# Nanobody mutants against the GIP receptor

The target was the gastric inhibitory polypeptide (GIP) receptor, which responds to a gut hormone that promotes insulin release. The site on it comprised one face of a helix, bearing both aromatic and charged side chains, and the largely hydrophobic loops beside it.

Target sequence: MGSSHHHHHHSDYKDDDDKHMETGSKGQTAGELYQRWERYRRECQETLAAAEPPSGLACNGSFDMYVCWDYAAPNATARASCPWYLPWHHHVAAGFVLRQCGSDGQWGLWRDHTQCENPEKNEAFLDQRLILERLQ

The binder was a 119-residue nanobody (VHH), whose three binding loops are called CDR1, CDR2 and CDR3.

Starting sequence: QVKLQESGGGLVQPGESLTLSCAVSVRNFSNIPVGWYRQAPGKQREMVASIGFGGDTNYLDSVKGRFTVSRDNTKNTVKLQMNSLKPEDTAIYYCNAPVFTEFGPEDYWGQGTQVTVSS

Here is the predicted structure of the unmutated complex.
């Protein structure tokens, strides 16, 4: 009796109307982007909860709705890797978001994410744009 | 376009409560995370609470247990219930949504609503 109920084989049959599809080049939906964003945010919360706070003055580690900041030294530019939930992350994996930590241990007013922007110049750019337009 | 508008601020006594509301004009609101920030005079703007796609929430440590963020996807609103208010909660409160474009995130902010807790 081996009953197998390897029912797991059909877990993907609900993708769309084609029964035997190919995974075509469908663009990512806004829901899929924000589901990855929520996983990133939870990982950030867990990492910060496990970190030891610095003993001296520092800007606090935090999630700023875009990227996870570790505790940062005062009077310095802090860096955070481009967040992996971005659909174009593979083009910007070596880039950083920049933010100033003031001498008083308070984060600056702005954030520079230019190294993490989607680099134009190919067809995947158009697919990502269609995903973002659906958010509006 | 994406627009956010806060309401519900006012002047209250210590220990009282207020509910702030953020109306978010965007398609597919249920997929959009929203954060509440505050800025007191002379201080940096700081995140107070956030609520994500699946309803997951996060709070600044100094407001945990006193503030609750919630969302209503049928009315495109996010609310911040603020209980046991203290003078140090006095600030302009802003709602914010990160909306991703092909060039990266764009931060959309409301105009802010003043909360004053008299001492």
């Amino acid at each position: 009796m081996g009953s197998s109920h390897h029912h797991h084989h059909h877990s993907d049959y609900k993708d769309d109307d084609d029964k035997h599809m190919e995974t075509g080049s469908k663009g990512q939906t806004a829901g899929e982007l924000y589901q990855r964003w929520e996983r990133y945010r939870r990982e950030c919360q867990e990492t910060l909860a496990a970190a030891e706070p610095p003993s001296g003055l520092a800007c606090n580690g935090s999630f700023d709705m875009y990227v996870c900041w570790d505790y940062a030294a005062p009077n310095a530019t802090a860096r955070a890797s481009c967040p992996w939930y971005l659909p174009w992350h593979h083009h910007v994996a070596a880039g950083f978001v920049l933010r100033q930590c003031g001498s008083d241990g308070q984060w600056g007013l702005w954030r520079d994410h230019t190294q993490c922007e989607n680099p134009e110049k190919n067809e995947a750019f158009l697919d990502q744009r269609l995903i973002l337009e659906r958010l509006q | 376009q994406v627009k956010l508008q806060e309401s519900g601020g006012g002047l209250v006594q210590p220990g009282e409560s207020l509910t702030l509301s953020c109306a978010v004009s965007v398609r597919n609101f249920s997929n959009i995370p929203v954060g509440w920030y505050r800025q007191a005079p002379g201080k940096q703007r700081e995140m107070v609470a956030s609520i994500g796609f699946g309803g997951d929430t996060n709070y600044l440590d100094s407001v945990k247990g006193r503030f609750t963020v919630s969302r209503d996807n049928t009315k495109n609103t996010v609310k911040l219930q603020m209980n046991s208010l203290k003078p140090e909660d006095t600030a302009i409160y802003y709602c914010n949504a990160p909306v991703f474009t092909e060039f990266g995130p764009e931060d959309y902010w409301g105009q802010g609503t003043q909360v004053t807790v008299s001492s």

All structures and binding outcomes here came from prediction, and none was measured. Residues are numbered sequentially along each chain, not by an antibody scheme. Each mutant was made from the best design so far, called the template, and compared with it. The first template was the starting design, which could not be placed on the receptor with confidence.

## The three binding loops

With Phe103 to Thr in CDR3, the binder was predicted to rank alongside the template. Neither version had a dependable position on the receptor, so there were no contacts to compare. Exchanging a large aromatic ring for a small polar group left that uncertainty unresolved, and Phe103 stayed.

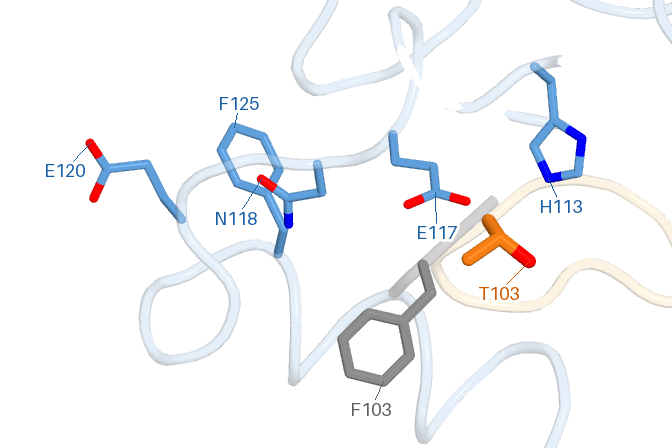
Phe103 to Thr, with the old side chain in gray, the new one in orange, and receptor His113, Glu117, Asn118, Glu120 and Phe125 in blue. The close-ups each come from a single predicted structure, whose polar contacts are dashed; only those that persist from model to model count as bonds in the text.

Under Asn31 to Tyr in CDR1 together with Phe53 to Gly in CDR2, predicted affinity went up. The nanobody now took a well-defined position, with Tyr31 lying against Gly31 and Tyr34 of the receptor helix and Gly53 just reaching receptor Glu38.

A glycine in a helix leaves a shallow patch that a flat ring can cover, which may have suited the new tyrosine. Removing the ring at binder position 53 may also have let CDR2 approach the helix. Since the mutations came together, neither could be credited alone. Both were carried into the template.

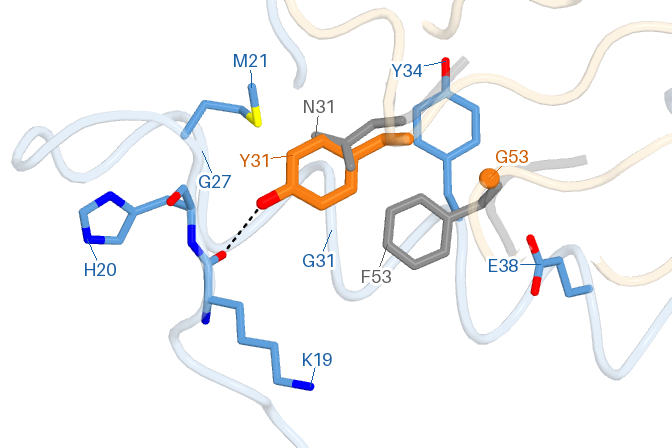
Asn31 to Tyr and Phe53 to Gly, shown with receptor residues including Gly31, Tyr34 and Glu38.

## CDR3 and the receptor's hydrophobic surface

For Phe100 to Ser, the computed verdict was strongly detrimental. In the template, the Phe100 ring nestled among receptor Leu33, Tyr34, Trp37, Tyr85 and Leu132, while its backbone formed a hydrogen bond to Tyr34. With serine, the binder could no longer be placed reliably. Serine has the same backbone groups but cannot fill a hydrophobic pocket, so the ring probably served as an anchor. Phe100 was retained.

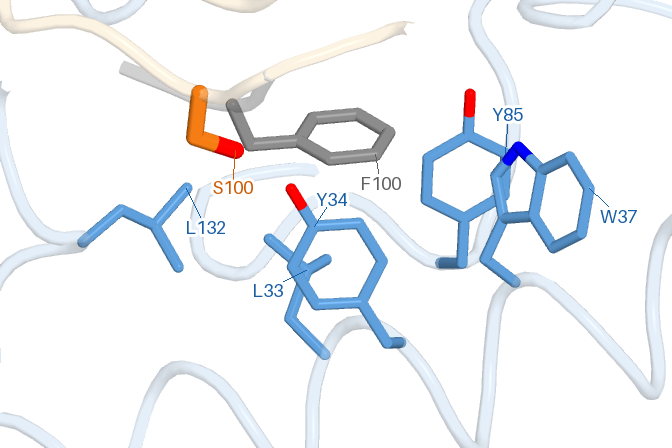
Phe100 to Ser, laid onto the template's pose, with receptor Leu33, Tyr34, Trp37, Tyr85 and Leu132.

Once Thr101 to Arg was introduced, the modelled binder became neither tighter nor weaker. Threonine had only grazed receptor Trp88 and Leu132, whereas the longer arginine rested against receptor Gln136 and formed a hydrogen bond to it. That glutamine ends the target chain and is probably mobile and exposed, so a bond to it may have been worth little more than a bond to water. The mutation was not kept.

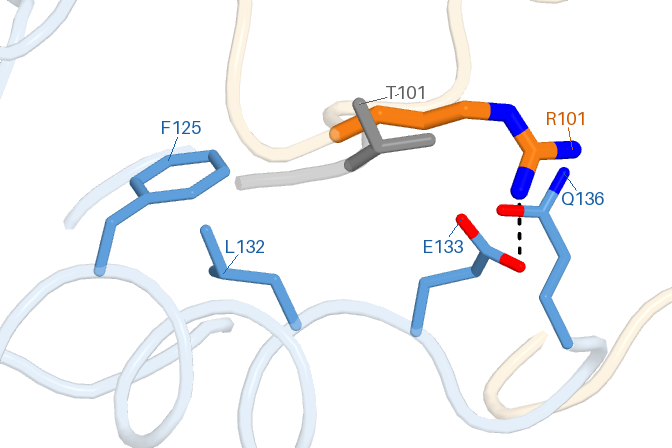
Thr101 to Arg, shown with receptor Phe125, Leu132, Glu133 and Gln136.

## CDR1 and the receptor helix

If tested, the Pro33 to Phe mutant was expected to come out far ahead of the template. Proline had sat against receptor Tyr34 and Trp37. Phenylalanine kept the Trp37 contact and reached receptor Glu38, Arg41 and Met65, spanning the helix and a neighbouring loop. An aromatic ring is well suited to lying against tryptophan, methionine and the long side chain of arginine.

The binder also shifted. Its Asn28 met receptor Ala30, and its Pro105 settled against receptor Trp37 and Tyr85. In exchange, binder Tyr37 left receptor Met65, binder Gln44 left receptor Gln106, and binder Asp56 lost a salt bridge to receptor Arg42. The new packing apparently outweighed these losses, and Phe33 joined the template.

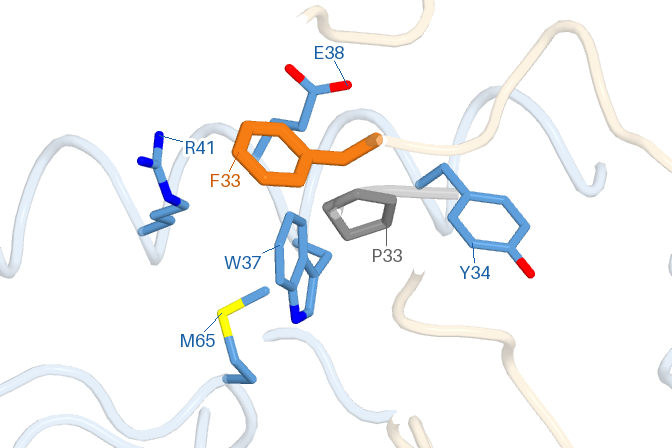
Pro33 to Phe, shown with receptor Tyr34, Trp37, Glu38, Arg41 and Met65.

## CDR3 and the target's C-terminal end

Glu102 to Leu was annotated as a large decline from the template in predicted affinity. Glutamate had made only glancing contact with receptor Trp88, Leu132, Glu133 and Arg134, and leucine did no more than brush receptor Trp88 and Gln128. The binder moved, and its Asn28 came away from receptor Ala30. Such light contacts did not explain the size of the drop, although placing a greasy group at an exposed site may have disturbed the loop. Glu102 stayed.

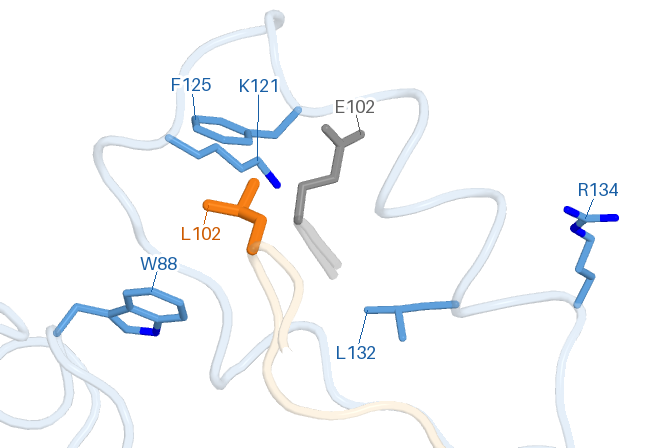
Glu102 to Leu, shown with receptor Trp88, Lys121, Phe125, Leu132 and Arg134.

With Glu106 to Tyr, the binder was predicted to rank far below the template. Glutamate had scarcely reached receptor Leu135, while tyrosine lay properly against it, so the contacts offered no reason for the loss. The negative charge or the shape of CDR3 may have mattered more than extra packing near the end of the target chain. Glu106 was retained.

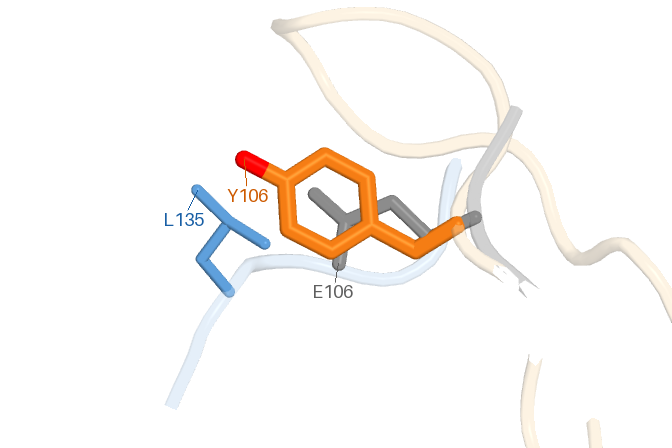
Glu106 to Tyr, shown beside receptor Leu135.

## Around receptor Met65 and Trp37

Under Asn96 to Leu, at the base of CDR3, computed affinity rose. The polar asparagine had only skimmed receptor Met65, and leucine, similar in size but nonpolar, packed against it. A better match to the hydrophobic methionine was the simplest reading.

The pose changed as well, which may have contributed. Binder Asp56 gained a salt bridge to receptor Arg41 while coming close to the like charge of receptor Glu38, and binder Phe33 lost its contact with that glutamate. Leu96 was carried forward.

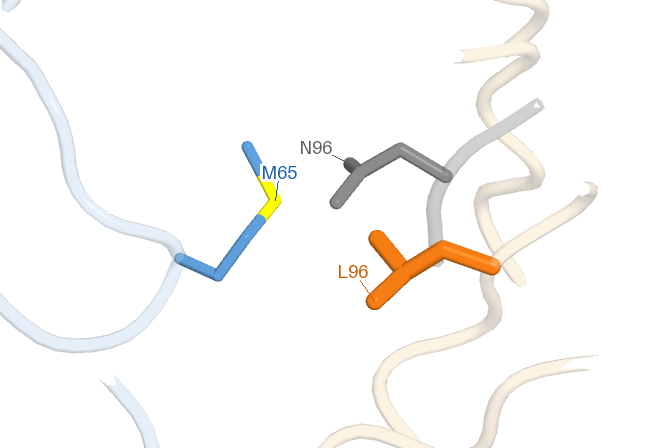
Asn96 to Leu, shown beside receptor Met65.

For Phe33 to Ile in CDR1 combined with Asp107 to Ile in CDR3, the predicted verdict was severely detrimental. Phe33 had covered receptor Trp37, Arg41 and Met65, and Asp107 had also leaned on Met65. The double mutant had no trustworthy placement. Isoleucine is hydrophobic, but its branched shape may have been a poor substitute for a flat ring. The loss of Asp107 could also have been responsible, and neither mutation was kept.

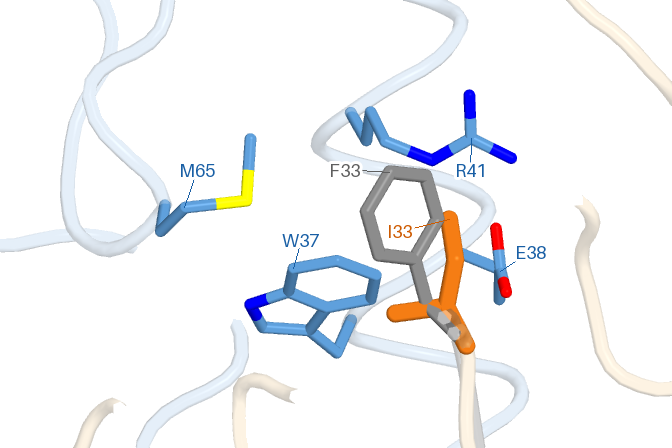
Phe33 to Ile, laid onto the template's pose, with receptor Trp37, Glu38, Arg41 and Met65.

Once Pro98 to Ser and Glu102 to Asn were introduced in CDR3, the nanobody became a much weaker binder in the prediction. Pro98 had fitted against receptor Trp37 and Met65, while Glu102 lay at the fringe of receptor Trp88. The mutant did not settle into a reliable pose.

Serine lacks both the nonpolar ring of proline and its restraint on the backbone, which made it a plausible cause. However, replacing Glu102 alone had already been costly, so the blame could not be assigned. The template was unchanged.

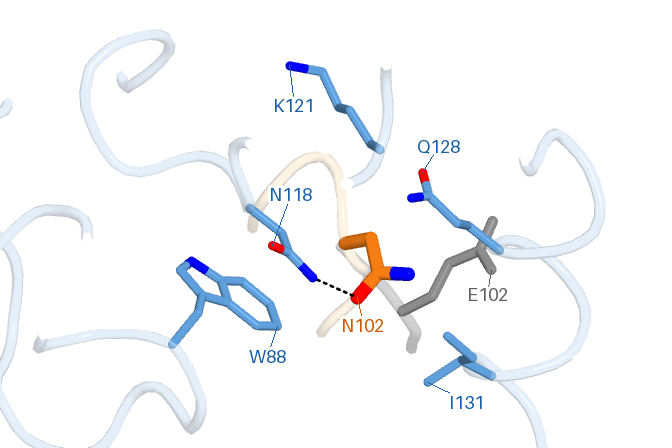
Glu102 to Asn, shown with receptor Trp88, Asn118, Lys121, Gln128 and Ile131.

## The helix face and its neighbouring loops

A mutant pairing Asn28 to Thr in CDR1 with Asn58 to Glu in CDR2 was expected to come out level with the template if tested. Asn28 had been in marginal contact with receptor Ala30, whereas threonine lay against receptor Leu135 and formed a hydrogen bond to its backbone. Asn58 had just reached receptor Arg41 and Gln45, and glutamate made a salt bridge to the former and a hydrogen bond to the latter.

Meanwhile, binder Asp56 lost both its own bridge to Arg41 and its unfavourable closeness to receptor Glu38. The arginine had in effect changed partners, which may be why the new bonds brought no net gain. Neither mutation was adopted.

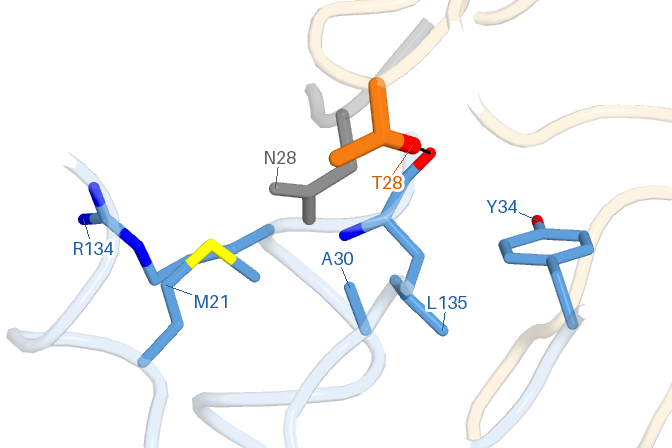
Asn28 to Thr, shown with receptor Met21, Ala30, Tyr34, Arg134 and Leu135.

Phe33 to Ala registered as a steep decline from the template in computed affinity. A methyl group could hardly span receptor Trp37, Arg41 and Met65 as the ring had, and the binder's position became uncertain. This single mutation isolated position 33 and suggested that the pose had come to depend on its broad packing surface. Phe33 stayed.

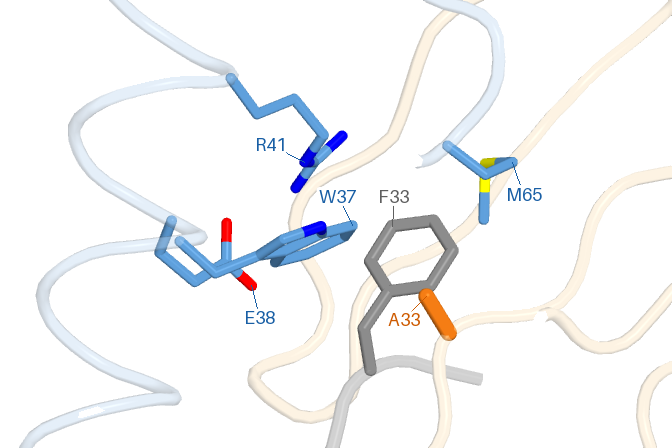
Phe33 to Ala, shown with receptor Trp37, Glu38, Arg41 and Met65.

With Gly104 to Ile and Asp107 to Ser, both in CDR3, the binder was predicted to rank below the template. Gly104 had lightly touched receptor Leu86 and Trp88, and isoleucine made fuller contact with receptor Tyr66 and Trp88. Serine, however, gave up the packing of Asp107 against receptor Met65 and only brushed that residue and its neighbour Asp64. The pose shifted too. Either the looser hold on Met65 or the loss of a flexible glycine could have accounted for the decline, and both mutations were dropped.

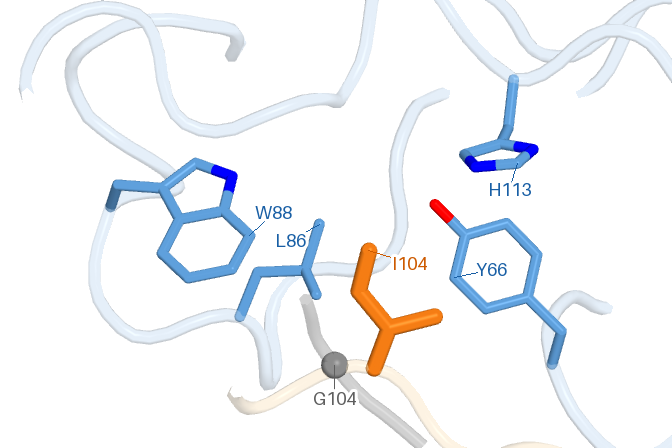
Gly104 to Ile, shown with receptor Tyr66, Leu86, Trp88 and His113.

Under Gly53 to Arg in CDR2, predicted affinity fell sharply. In the template, the Gly53 backbone formed a hydrogen bond to receptor Glu38. Arginine might seem a natural partner for that glutamate, yet the mutant could not be positioned with confidence. The close approach of the backbone probably left no room for a large side chain, a reading consistent with the uncertain pose of the Phe53 starting design. Gly53 was retained.

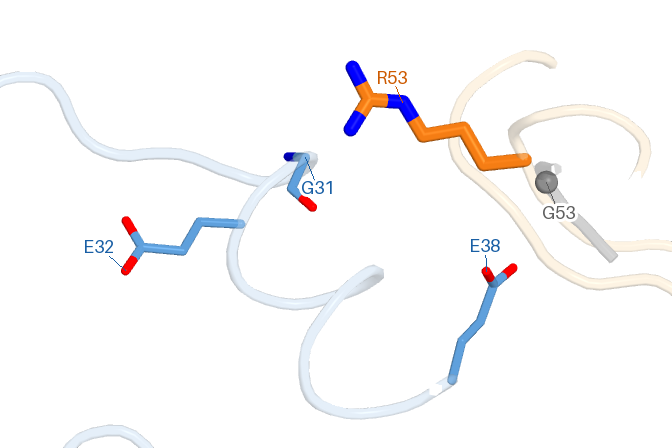
Gly53 to Arg, shown with receptor Gly31, Glu32 and Glu38.

For Phe103 to Asp together with Pro105 to Tyr in CDR3, the modelled verdict was highly detrimental. Pro105 had been tucked among receptor Trp37, Tyr66 and Tyr85. In the shifted pose, tyrosine lay against receptor Met65 and Tyr66 and formed a hydrogen bond to the Met65 backbone, but no longer packed against Trp37 or Tyr85. Binder position 103 went from grazing receptor Trp88 to resting on receptor Leu135.

The compact proline may have fitted the aromatic cluster better than tyrosine could, although the new charge beside a leucine may also have hurt. The template kept both original residues.

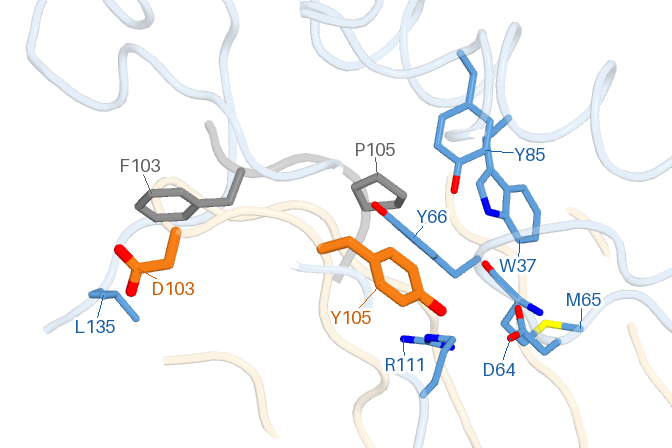
Pro105 to Tyr and Phe103 to Asp, shown with receptor residues including Trp37, Met65, Tyr66, Tyr85 and Leu135.

Once Phe33 to Tyr was introduced in CDR1, predicted binding was neither tighter nor weaker. Tyrosine covered receptor Trp37, Arg41 and Met65 just as phenylalanine had. The shared ring appeared to do the work, with the hydroxyl tolerated but adding nothing evident. Phe33 remained in the template.

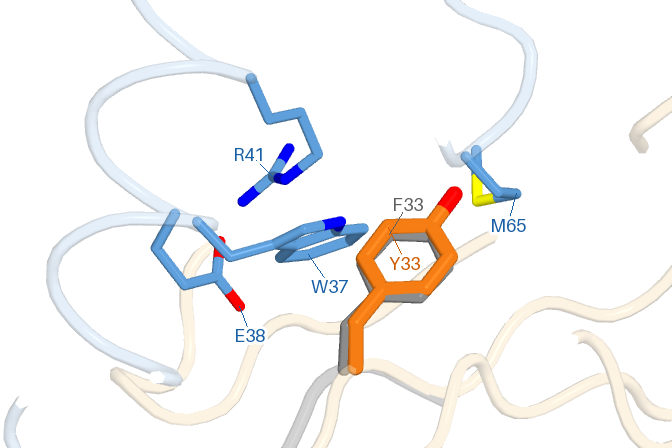
Phe33 to Tyr, shown with receptor Trp37, Glu38, Arg41 and Met65.

If tested, Ile32 to Val in CDR1 was expected to come out even with the template. Both branched side chains sat against receptor Tyr34, so the extra carbon of isoleucine seemed unnecessary for that contact. Ile32 stayed.

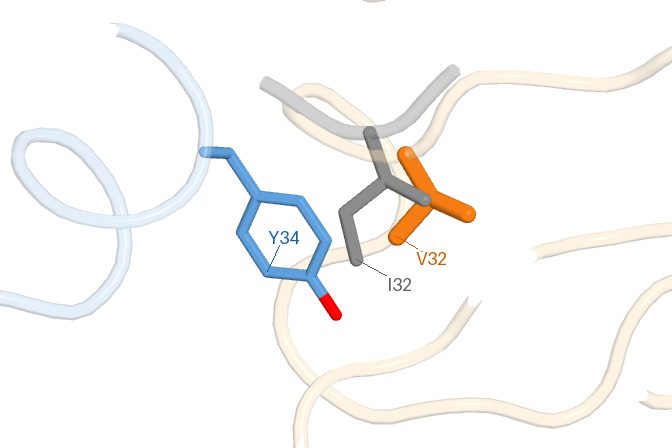
Ile32 to Val, shown beside receptor Tyr34.

## The whole interface

The best design carried Asn31 to Tyr, Pro33 to Phe, Phe53 to Gly and Asn96 to Leu. It was predicted to bind far better than the starting design, and its interface was modelled with confidence.

Final sequence: QVKLQESGGGLVQPGESLTLSCAVSVRNFSYIFVGWYRQAPGKQREMVASIGGGGDTNYLDSVKGRFTVSRDNTKNTVKLQMNSLKPEDTAIYYCLAPVFTEFGPEDYWGQGTQVTVSS

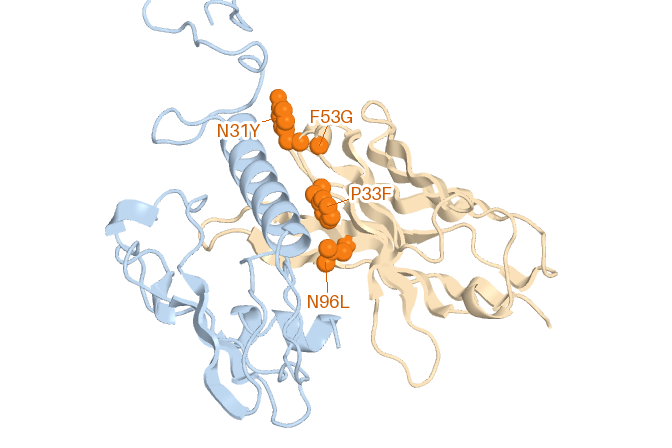
The final complex, with the receptor in pale blue, the binder in pale orange, and the side chains that differ from the start as orange spheres.

The predictions favoured a binder that covered receptor Tyr34, Trp37, Met65 and Tyr85 with rings and other nonpolar groups. The clearest preferences were phenylalanine at binder position 100, phenylalanine or tyrosine at 33, and leucine over asparagine at 96. Binder Tyr31, Pro98, Pro105 and Asp107 extended the packing, although each was changed only alongside another residue. Position 32 accepted either isoleucine or valine.

Along the charged part of the helix, the favoured arrangement had binder Gly53 bonding through its backbone to receptor Glu38. Binder Asp56 paired with receptor Arg41 and Arg42, despite sitting near that same glutamate.

The predictions argued against small side chains at binder positions 33 and 100, a bulky one at 53, and hydrophobic replacements for Glu102 or Glu106, even though those glutamates made little direct contact. New contacts with Leu135 or Gln136 at the end of the target chain never came with a predicted gain, whereas closer packing on the helix face and receptor Met65 did.